# Substitutions in a minibinder against Carex littledalei BTB/POZ and MATH domain-containing protein 3

Target sequence: MESVAVASITEGSPDAIEWHCFDYDITFENYSVLRVLEPGQCAVSEEFVGGKYNWELHYFPNGSIDENNEGHSSVFLKRSNNVTWFNPVIKTRFHITMHHNSFGYDVNTVIVCPLDPSVHTFCNKNPIWGFNRFISKSIVEKYCWDKSKDCIKLRCYIWVTKEFSSGVKRRVRKREGSEDSQ

Starting binder: MAYMVIFDLMPGNKDKELLDKAVREVMEVWSGVKEPLSREEKLKRVNEIIEKYKKKGVEIILIPEN

Co-folded model of the target and the binder:
């Protein structure tokens, strides 16, 4: 029984789906200005590359507009869409952490909140997912706001499946096709 | 029940690679990317990681949130 499961992607059974992890550090500068944004207003990060796709982070210092966000920030990951004819459908799991570090890459403390990952499929129709109830504003300002550089630092941890992430368990599909889109 | 987790290098420890490794280990368990686990199983594995890294100089504090 030595068959190599790695070479048998054609089986379509619930196989060992391989996840690829990517991370990226994001700094939002001028936090003293950002902290007075209205609920529902966000700062947008630079675009970054992960897993063959482009992403950006939207950070809401006073939360998205929702009563359940009271006192909490919000953060969303967006897959940037440059063209309408390219609509990859990618299954992801991701976390966003916030760091307390004084300068550069000297990280002494990392905060993960919530610990549960966001588990979503990104496509052009649903390009934005994240955490409505992220780290509370009081925790951000007490433990994460670098007052000397006036910034906050986040890191995204993104797991994506291989390009055939939708190949399992298709009970109804016309099989013919591989999904195709590569 | 949601959790917040704080990872801290203990005083005198400047090993940020160890800190990053601790973060990744907890997240890999909780994300379920390696294997599906019940919430109870995830907590058990995270507590084992907490004890492992305490011995290595990283404090990991798991805080329930409402």
């Amino acid at each position: 029984m030595e068959s190599v499961a790695v070479a048998s992607i054609t089986e379509g059974s619930p196989d060992a789906i391989e996840w690829h992890c990517f991370d990226y550090d994001i700094t939002f500068e001028n936090y003293s200005v950002l902290r007075v944004l209205e609920p529902g207003q966000c700062a947008v990060s630079e675009e970054f590359v992960g897993g063959k796709y482009n992403w950006e982070l939207h950070y809401f210092p006073n939360g998205s507009i929702d009563e359940n966000n009271e006192g909490h920030s919000s953060v969303f990951l967006k897959r940037s869409n440059n063209v309408t004819w390219f609509n990859p459908v990618i299954k992801t799991r991701f976390h966003i952490t916030m760091h307390h570090n004084s300068f550069g890459y000297d990280v002494n403390t990392v905060i993960v909140c919530p610990l549960d990952p966001s588990v979503h499929t990104f496509c052009n129709k649903n390009p934005i997912w994240g955490f409505n109830r992220f780290i509370s504003k009081s925790i951000v300002e007490k433990y994460c706001w670098d007052k000397s550089k006036d910034c906050i630092k986040l890191r995204c941890y993104i797991w994506v499946t291989k390009e055939f992430s939708s190949g399992v368990k298709r009970r109804v599909r016309k099989r013919e096709g591989s999904e195709d889109s590569q | 029940m949601a959790y917040m987790v704080i990872f801290d290098l203990m005083p005198g420890n400047k090993d940020k690679e160890l800190l990053d490794k601790a973060v990744r280990e907890v997240m890999e368990v909780w994300s379920g990317v390696k294997e599906p686990l019940s919430r109870e199983e995830k907590l058990k594995r995270v507590n084992e990681i907490i004890e492992k890294y305490k011995k290595k100089g990283v404090e990991i504090i798991l805080i329930p949130e409402n």

All structures and binding outcomes described here are computed predictions, not measurements.

## Step 1: V5L+K16E+S31T+V33P

V5L+K16E+S31T+V33P, placed in the starting binder, shifts predicted binding unfavorably. On the binder's first strand, L5 moves its backbone hydrogen bond from target V112 to I111 and loses target L115. Binder T31 gains packing around target H95 and W159, and P33 still meets target W19. The lost L115 contact may outweigh these gains. The starting binder remains the reference, the best design so far.

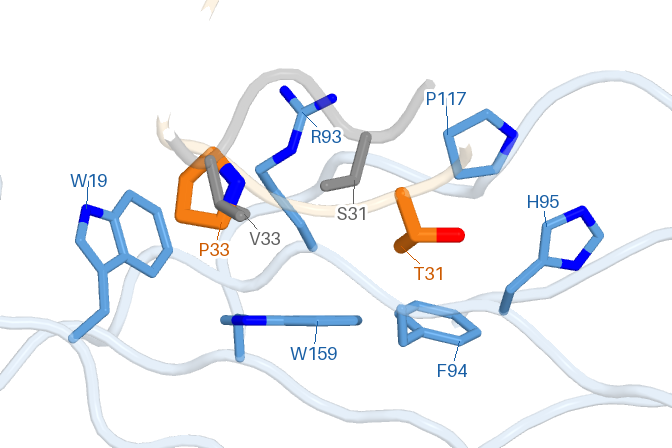
S31T and V33P near target W19, R93, H95 and W159, with old side chains gray, new ones orange and target residues blue. In every panel, a dashed line is a polar contact in that particular model; some don't hold up in repeat predictions, and the text doesn't count them.

## Step 2: K16E+M27V+S31T

Following K16E+M27V+S31T, the binder is predicted to bind more weakly. In the binder's first helix, M27 reaches target H95, T97, V112 and Y157, whereas the shorter V27 meets only H95 and W159. Binder W30 and R39 also lose their polar bonds to target D116, which may contribute. The reference is unchanged.

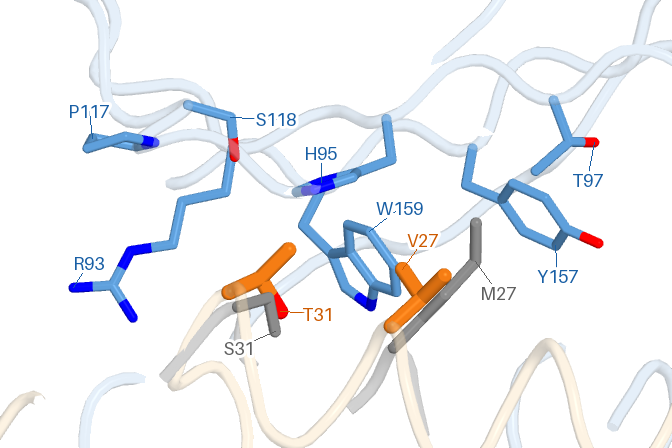
M27V and S31T with target R93, H95, T97, Y157 and W159.

## Step 3: Y3I+L9F+L19M

Incorporating Y3I+L9F+L19M is expected to reduce affinity sharply. Binder Y3 and L9 form backbone hydrogen bonds with target L115 and N108, and neither I3 nor F9 keeps its bond. Binder M19 trades target N108 and V110 for T109. Loosening both ends of the paired strand probably explains the loss, and the set is dropped.

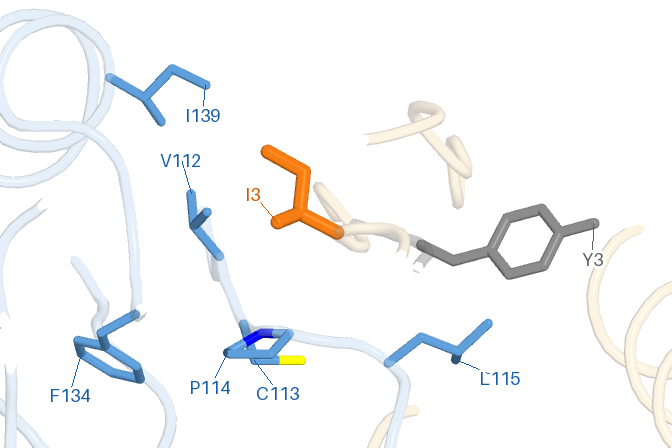
Y3I beside target V112, C113, P114, L115 and I139.

## Step 4: V5A+R39E+N66D

V5A+R39E+N66D moves modelled binding in an unfavorable direction. Binder A5 preserves valine's contacts with target V112 and L115, and the terminal N66 has little contact to lose. The likelier cause lies in the binder's second helix, where R39E replaces a salt bridge to target D116 with a like charge. The reference stands.

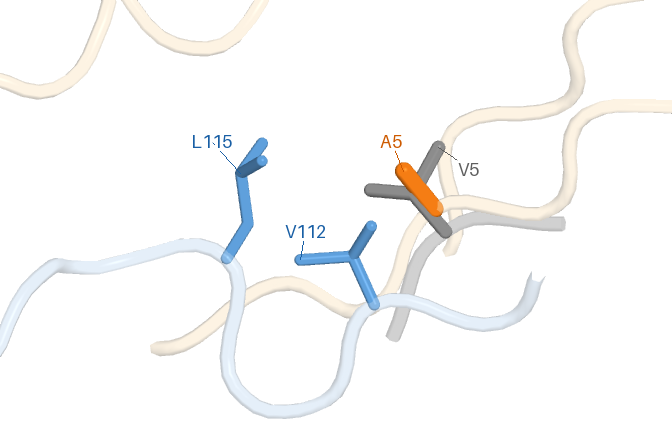
V5A with target V112 and L115.

## Step 5: M1Y+F7N+G32E

After M1Y+F7N+G32E, predicted binding is much weaker. Binder F7 bonds to the backbone of target V110 and lies against V110 and V112, while the polar N7 only grazes target N108. In the binder's loop, E32 loses glycine's backbone bond to target R93. The binder repositions, consistent with losing a hydrophobic anchor, and these substitutions are discarded.

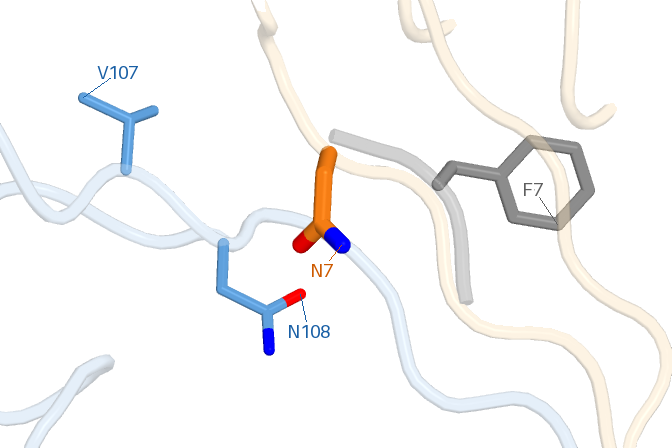
F7N near target V107 and N108, with the old binder overlaid on the new pose.

## Step 6: K16E+W30F+P36E

Introducing K16E+W30F+P36E raises predicted affinity. Binder W30 lies against target L115 and hydrogen-bonds to D116. F30 gives up that bond but nestles among target H95, C113 and L115. Binder E36 adds a salt bridge to target R93 where proline has no lasting contact, and E16 reaches target F103.

The binder's strand changes register, with M1 now pairing with target L115 and Y3 with C113. The new packing and charge pair plausibly both help, though neither is tested alone. This design becomes the reference.

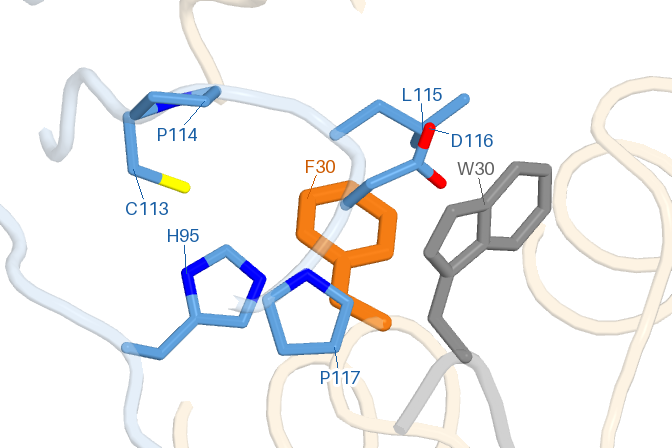
W30F among target H95, C113, L115 and D116.

## Step 7: L9W+F30L+G32W+V33I

In the new reference, L9W+F30L+G32W+V33I shifts predicted binding very unfavorably. The complex cannot be modelled reliably, so there are no new contacts to interpret. Bulky tryptophans may crowd target V107 and R93, and binder L30 may underfill the site at target C113 and L115. None of the substitutions is retained.

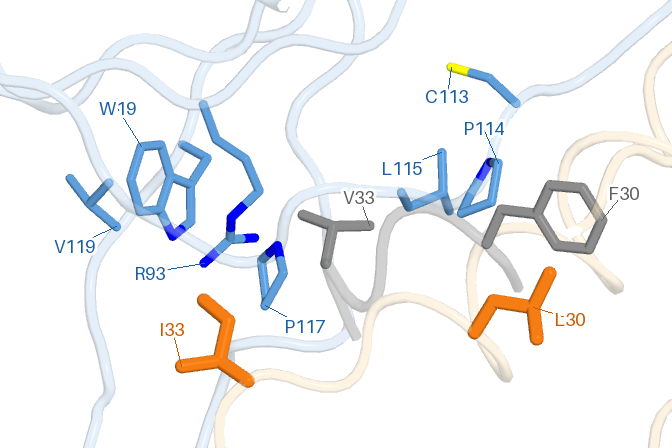
F30L and V33I near target W19, R93, C113 and L115.

## Step 8: G32D+E36D+K42L+E65Q

With G32D+E36D+K42L+E65Q, the binder is expected to bind far more weakly. Binder D36, shorter than glutamate, loses the salt bridge to target R93, which D32 only brushes. Binder L42 still touches target L115 but lacks lysine's hydrogen bond to it and salt bridge to D116. On the binder's second strand, Q65 loses hydrogen bonds to target S136. These polar losses probably add up, and the reference is kept.

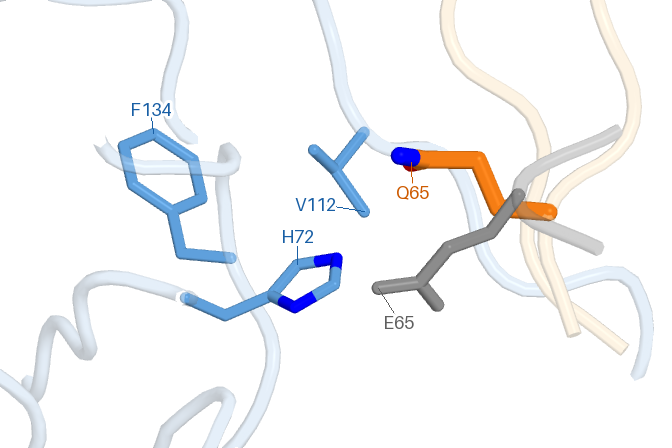
E65Q near target H72, V112 and F134, with the old binder overlaid on the new pose.

## Step 9: A2Y+I6Y+S31R

Incorporating A2Y+I6Y+S31R greatly lowers predicted affinity, and no dependable binding arrangement emerges. All three substitutions add bulk. In the reference, binder I6 rests on target V110, and S31 sits against target W159 while its backbone bonds to R93. An arginine there could crowd the site or repel target R93, although the cause remains uncertain. The set is rejected.

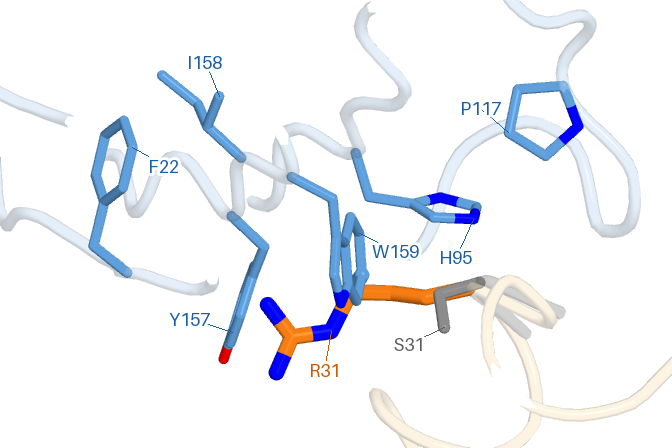
S31R with target H95, P117, Y157 and W159.

## Step 10: I6P+F7L+E16N+E65Y

I6P+F7L+E16N+E65Y has a strongly unfavorable effect on modelled binding. Binder positions 6 and 7 lose their hold on target T109, V110 and I111, N16 leaves target F103, and Y65 lacks the bonds to target S136. Proline has no amide hydrogen and fits poorly within a sheet, so I6P is a likely reason the strand comes away. The reference is unchanged.

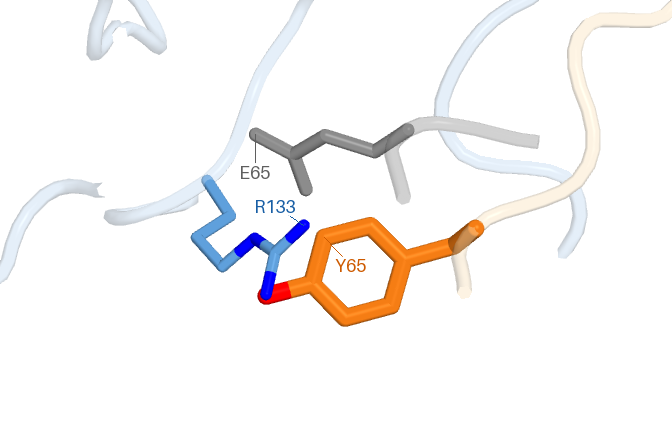
E65Y near target R133, with the old binder overlaid on the new pose.

## Step 11: Y3F+L9N+L19F

Following Y3F+L9N+L19F, predicted binding is weaker. Binder F3 contacts target V112, I135 and I139 but loses the backbone bond to C113, and N9 loses leucine's bond and packing with target V107. Binder F19 moves from target V107 and N108 to T109 and I111. The new hydrophobic contacts apparently do not compensate for poorer strand pairing, and the set is dropped.

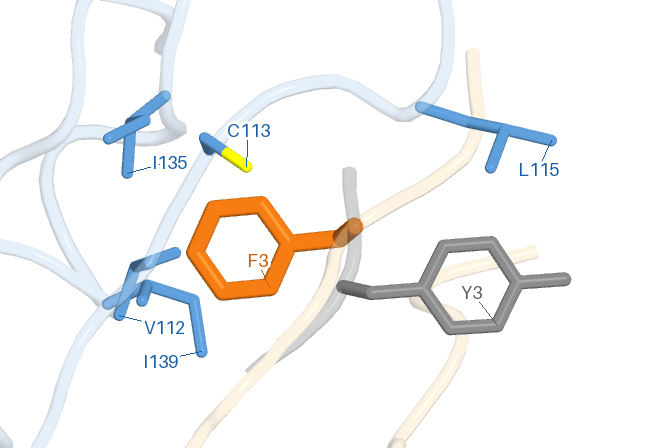
Y3F with target V112, C113, L115, I135 and I139.

## Step 12: M27V+G32D+I61T

Introducing M27V+G32D+I61T is predicted to boost affinity. Binder V27 keeps target H95 and Y157 but gives up methionine's contacts with T97, I111 and C113. Binder D32 forms a backbone hydrogen bond to target R93, while position 61 stays off the interface. The strand slides again, pairing binder Y3 with target L115.

M27V and G32D also appear in the losing sets of steps 2 and 8, so any benefit seems to depend on context, and the contacts do not fully explain it. This design becomes the reference.

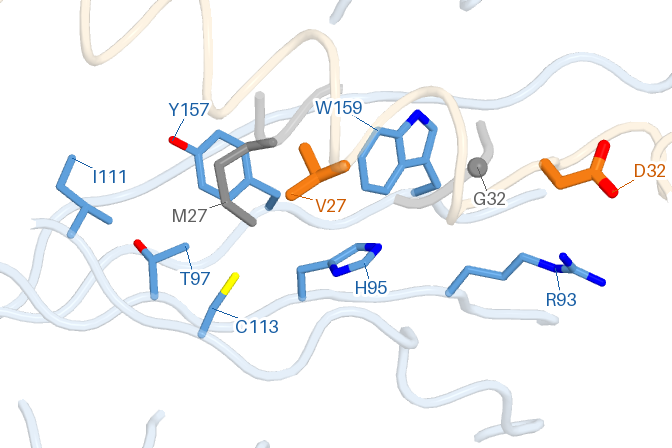
M27V and G32D with target R93, H95, T97, I111 and Y157.

## Step 13: K14R+F30Q+R39E

K14R+F30Q+R39E, placed in this reference, shifts predicted binding heavily for the worse. Binder R14 keeps only marginal contact with target V107. Binder Q30 still meets target L115, but offers a polar amide in place of a ring and loses D116. As in step 4, R39E removes the salt bridge to target D116. Weaker attachment to this target loop is the probable cause, and the reference stands.

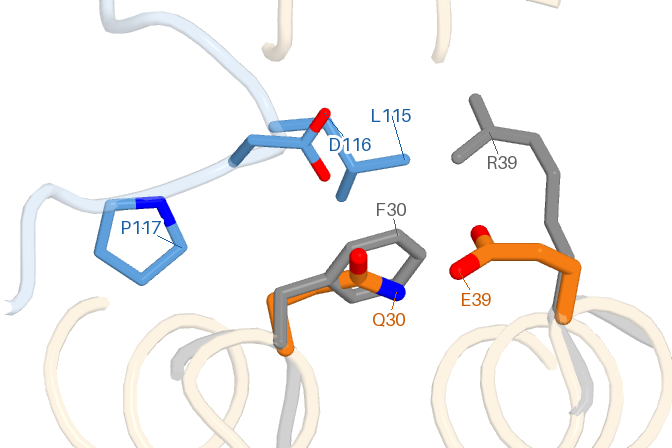
F30Q and R39E near target L115, D116 and P117, with the old binder overlaid on the new pose.

## Step 14: F7V+L9F+F30L+N66Q

After F7V+L9F+F30L+N66Q, the binder is expected to bind much more weakly. Binder V7 shifts its backbone bond from target I111 to V110 and loses its packing, while F9 loses the bond to target T109. Binder L30 retains only target L115, and Q66 gives up hydrogen bonds to target R133. With losses this widespread, no single substitution can be blamed, and none is kept.

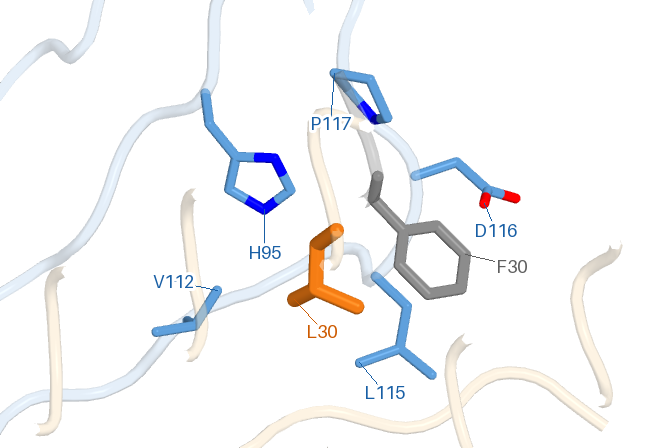
F30L with target H95, V112, L115 and D116.

## Step 15: I6V+F7L+L19I+V26A

Incorporating I6V+F7L+L19I+V26A cuts predicted affinity substantially. The backbone bond to target I111 passes from binder position 7 to V6, and L7 lies against target V110. Binder I19 loses target T109, and A26 no longer reaches target L115. Trimming several hydrophobic side chains together may leave the strand poorly seated. The reference is retained.

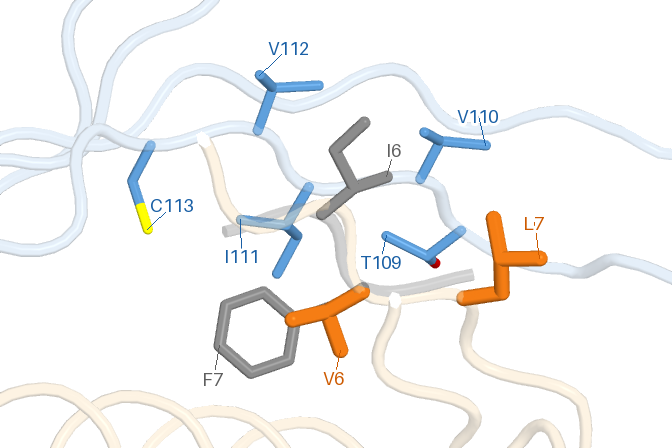
F7L and I6V along target T109, V110, I111 and V112.

## Step 16: V5I+L9K+S31E

V5I+L9K+S31E shifts computed binding very unfavorably. Binder E31 gains hydrogen bonds to target H95 and S118 but loses serine's contact with W159. Binder I5 pairs with target I111 instead of C113 and leaves L115, while K9 meets target D106 and loses the backbone bond to T109. The added polar contacts seem insufficient to offset these losses, and the set is discarded.

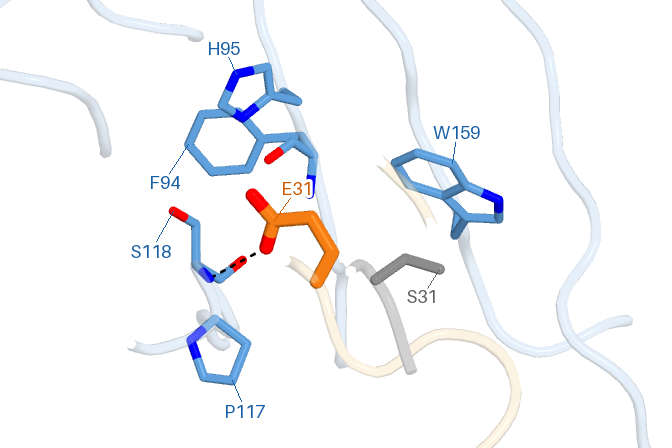
S31E with target H95, P117, S118 and W159.

## Step 17: F7L+L19F+V33P+N47E

Following F7L+L19F+V33P+N47E, the binder is predicted to bind more strongly. Binder L7 keeps hydrophobic contact with target I111 while its backbone bond moves to T109, and the strand returns to the register of step 6. Binder F19 spreads over target V107, N108 and T109. Binder P33 adds target R93 to valine's contacts with W19 and W159, and position 47 remains off the interface.

F7L, L19F and V33P each appear in earlier losing sets, so the gain may depend on this combination, perhaps with the larger F19 complementing the smaller L7. All four substitutions are kept.

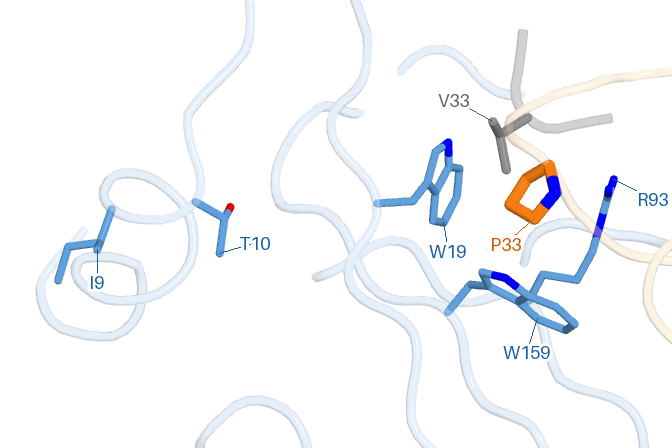
V33P with target W19, R93 and W159.

## Final design

The best design carries the substitutions of steps 6, 12 and 17. Its interface is modelled with confidence, and its predicted binding is far better than that of the starting binder.

Final binder: MAYMVILDLMPGNKDEELFDKAVREVVEVFSDPKEELSREEKLKRVEEIIEKYKKKGVEITLIPEN

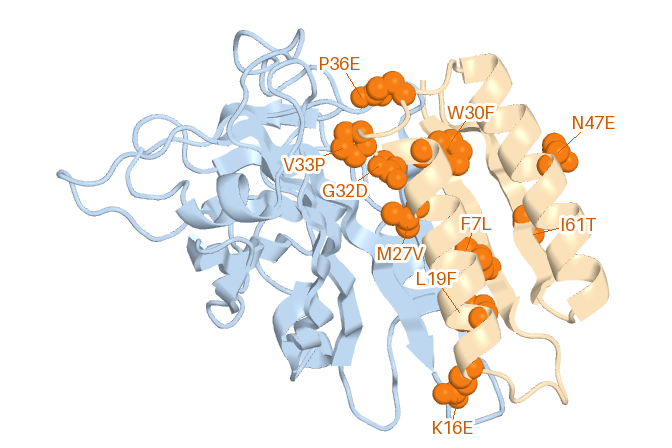
The whole final complex, with the target pale blue, the binder pale orange and side chains that differ from the start as orange spheres.

## What the predictions favor

The predictions favor a binder strand paired along the target from V107 to L115, with backbone bonds from binder M1, Y3, V5, L7 and L9. Tyrosine at 3, valine at 5, isoleucine at 6 and leucine at 9 persist, and every set replacing one of them scores worse. Position 7 accepts phenylalanine or, in the final context, leucine.

The binder's first helix supplies hydrophobic cover: F19 over target V107 to T109, V27 against target H95 and Y157, and F30 against target C113 and L115. A small serine at binder position 31 and valine or proline at 33 suit the surface around target W159. Complementary charges border these contacts, with binder R24 facing target D23, binder E36 facing target R93, and binder R39 facing target D116. Binder K42 adds a hydrogen bond to the backbone of target L115.

Because substitutions are tested in groups, the cautions are inferences. The predictions argue against proline or polar residues in the binder's pairing strand, a nonaromatic residue at 30, larger side chains at 31, a shortened acid at 36 and a negative charge at 39.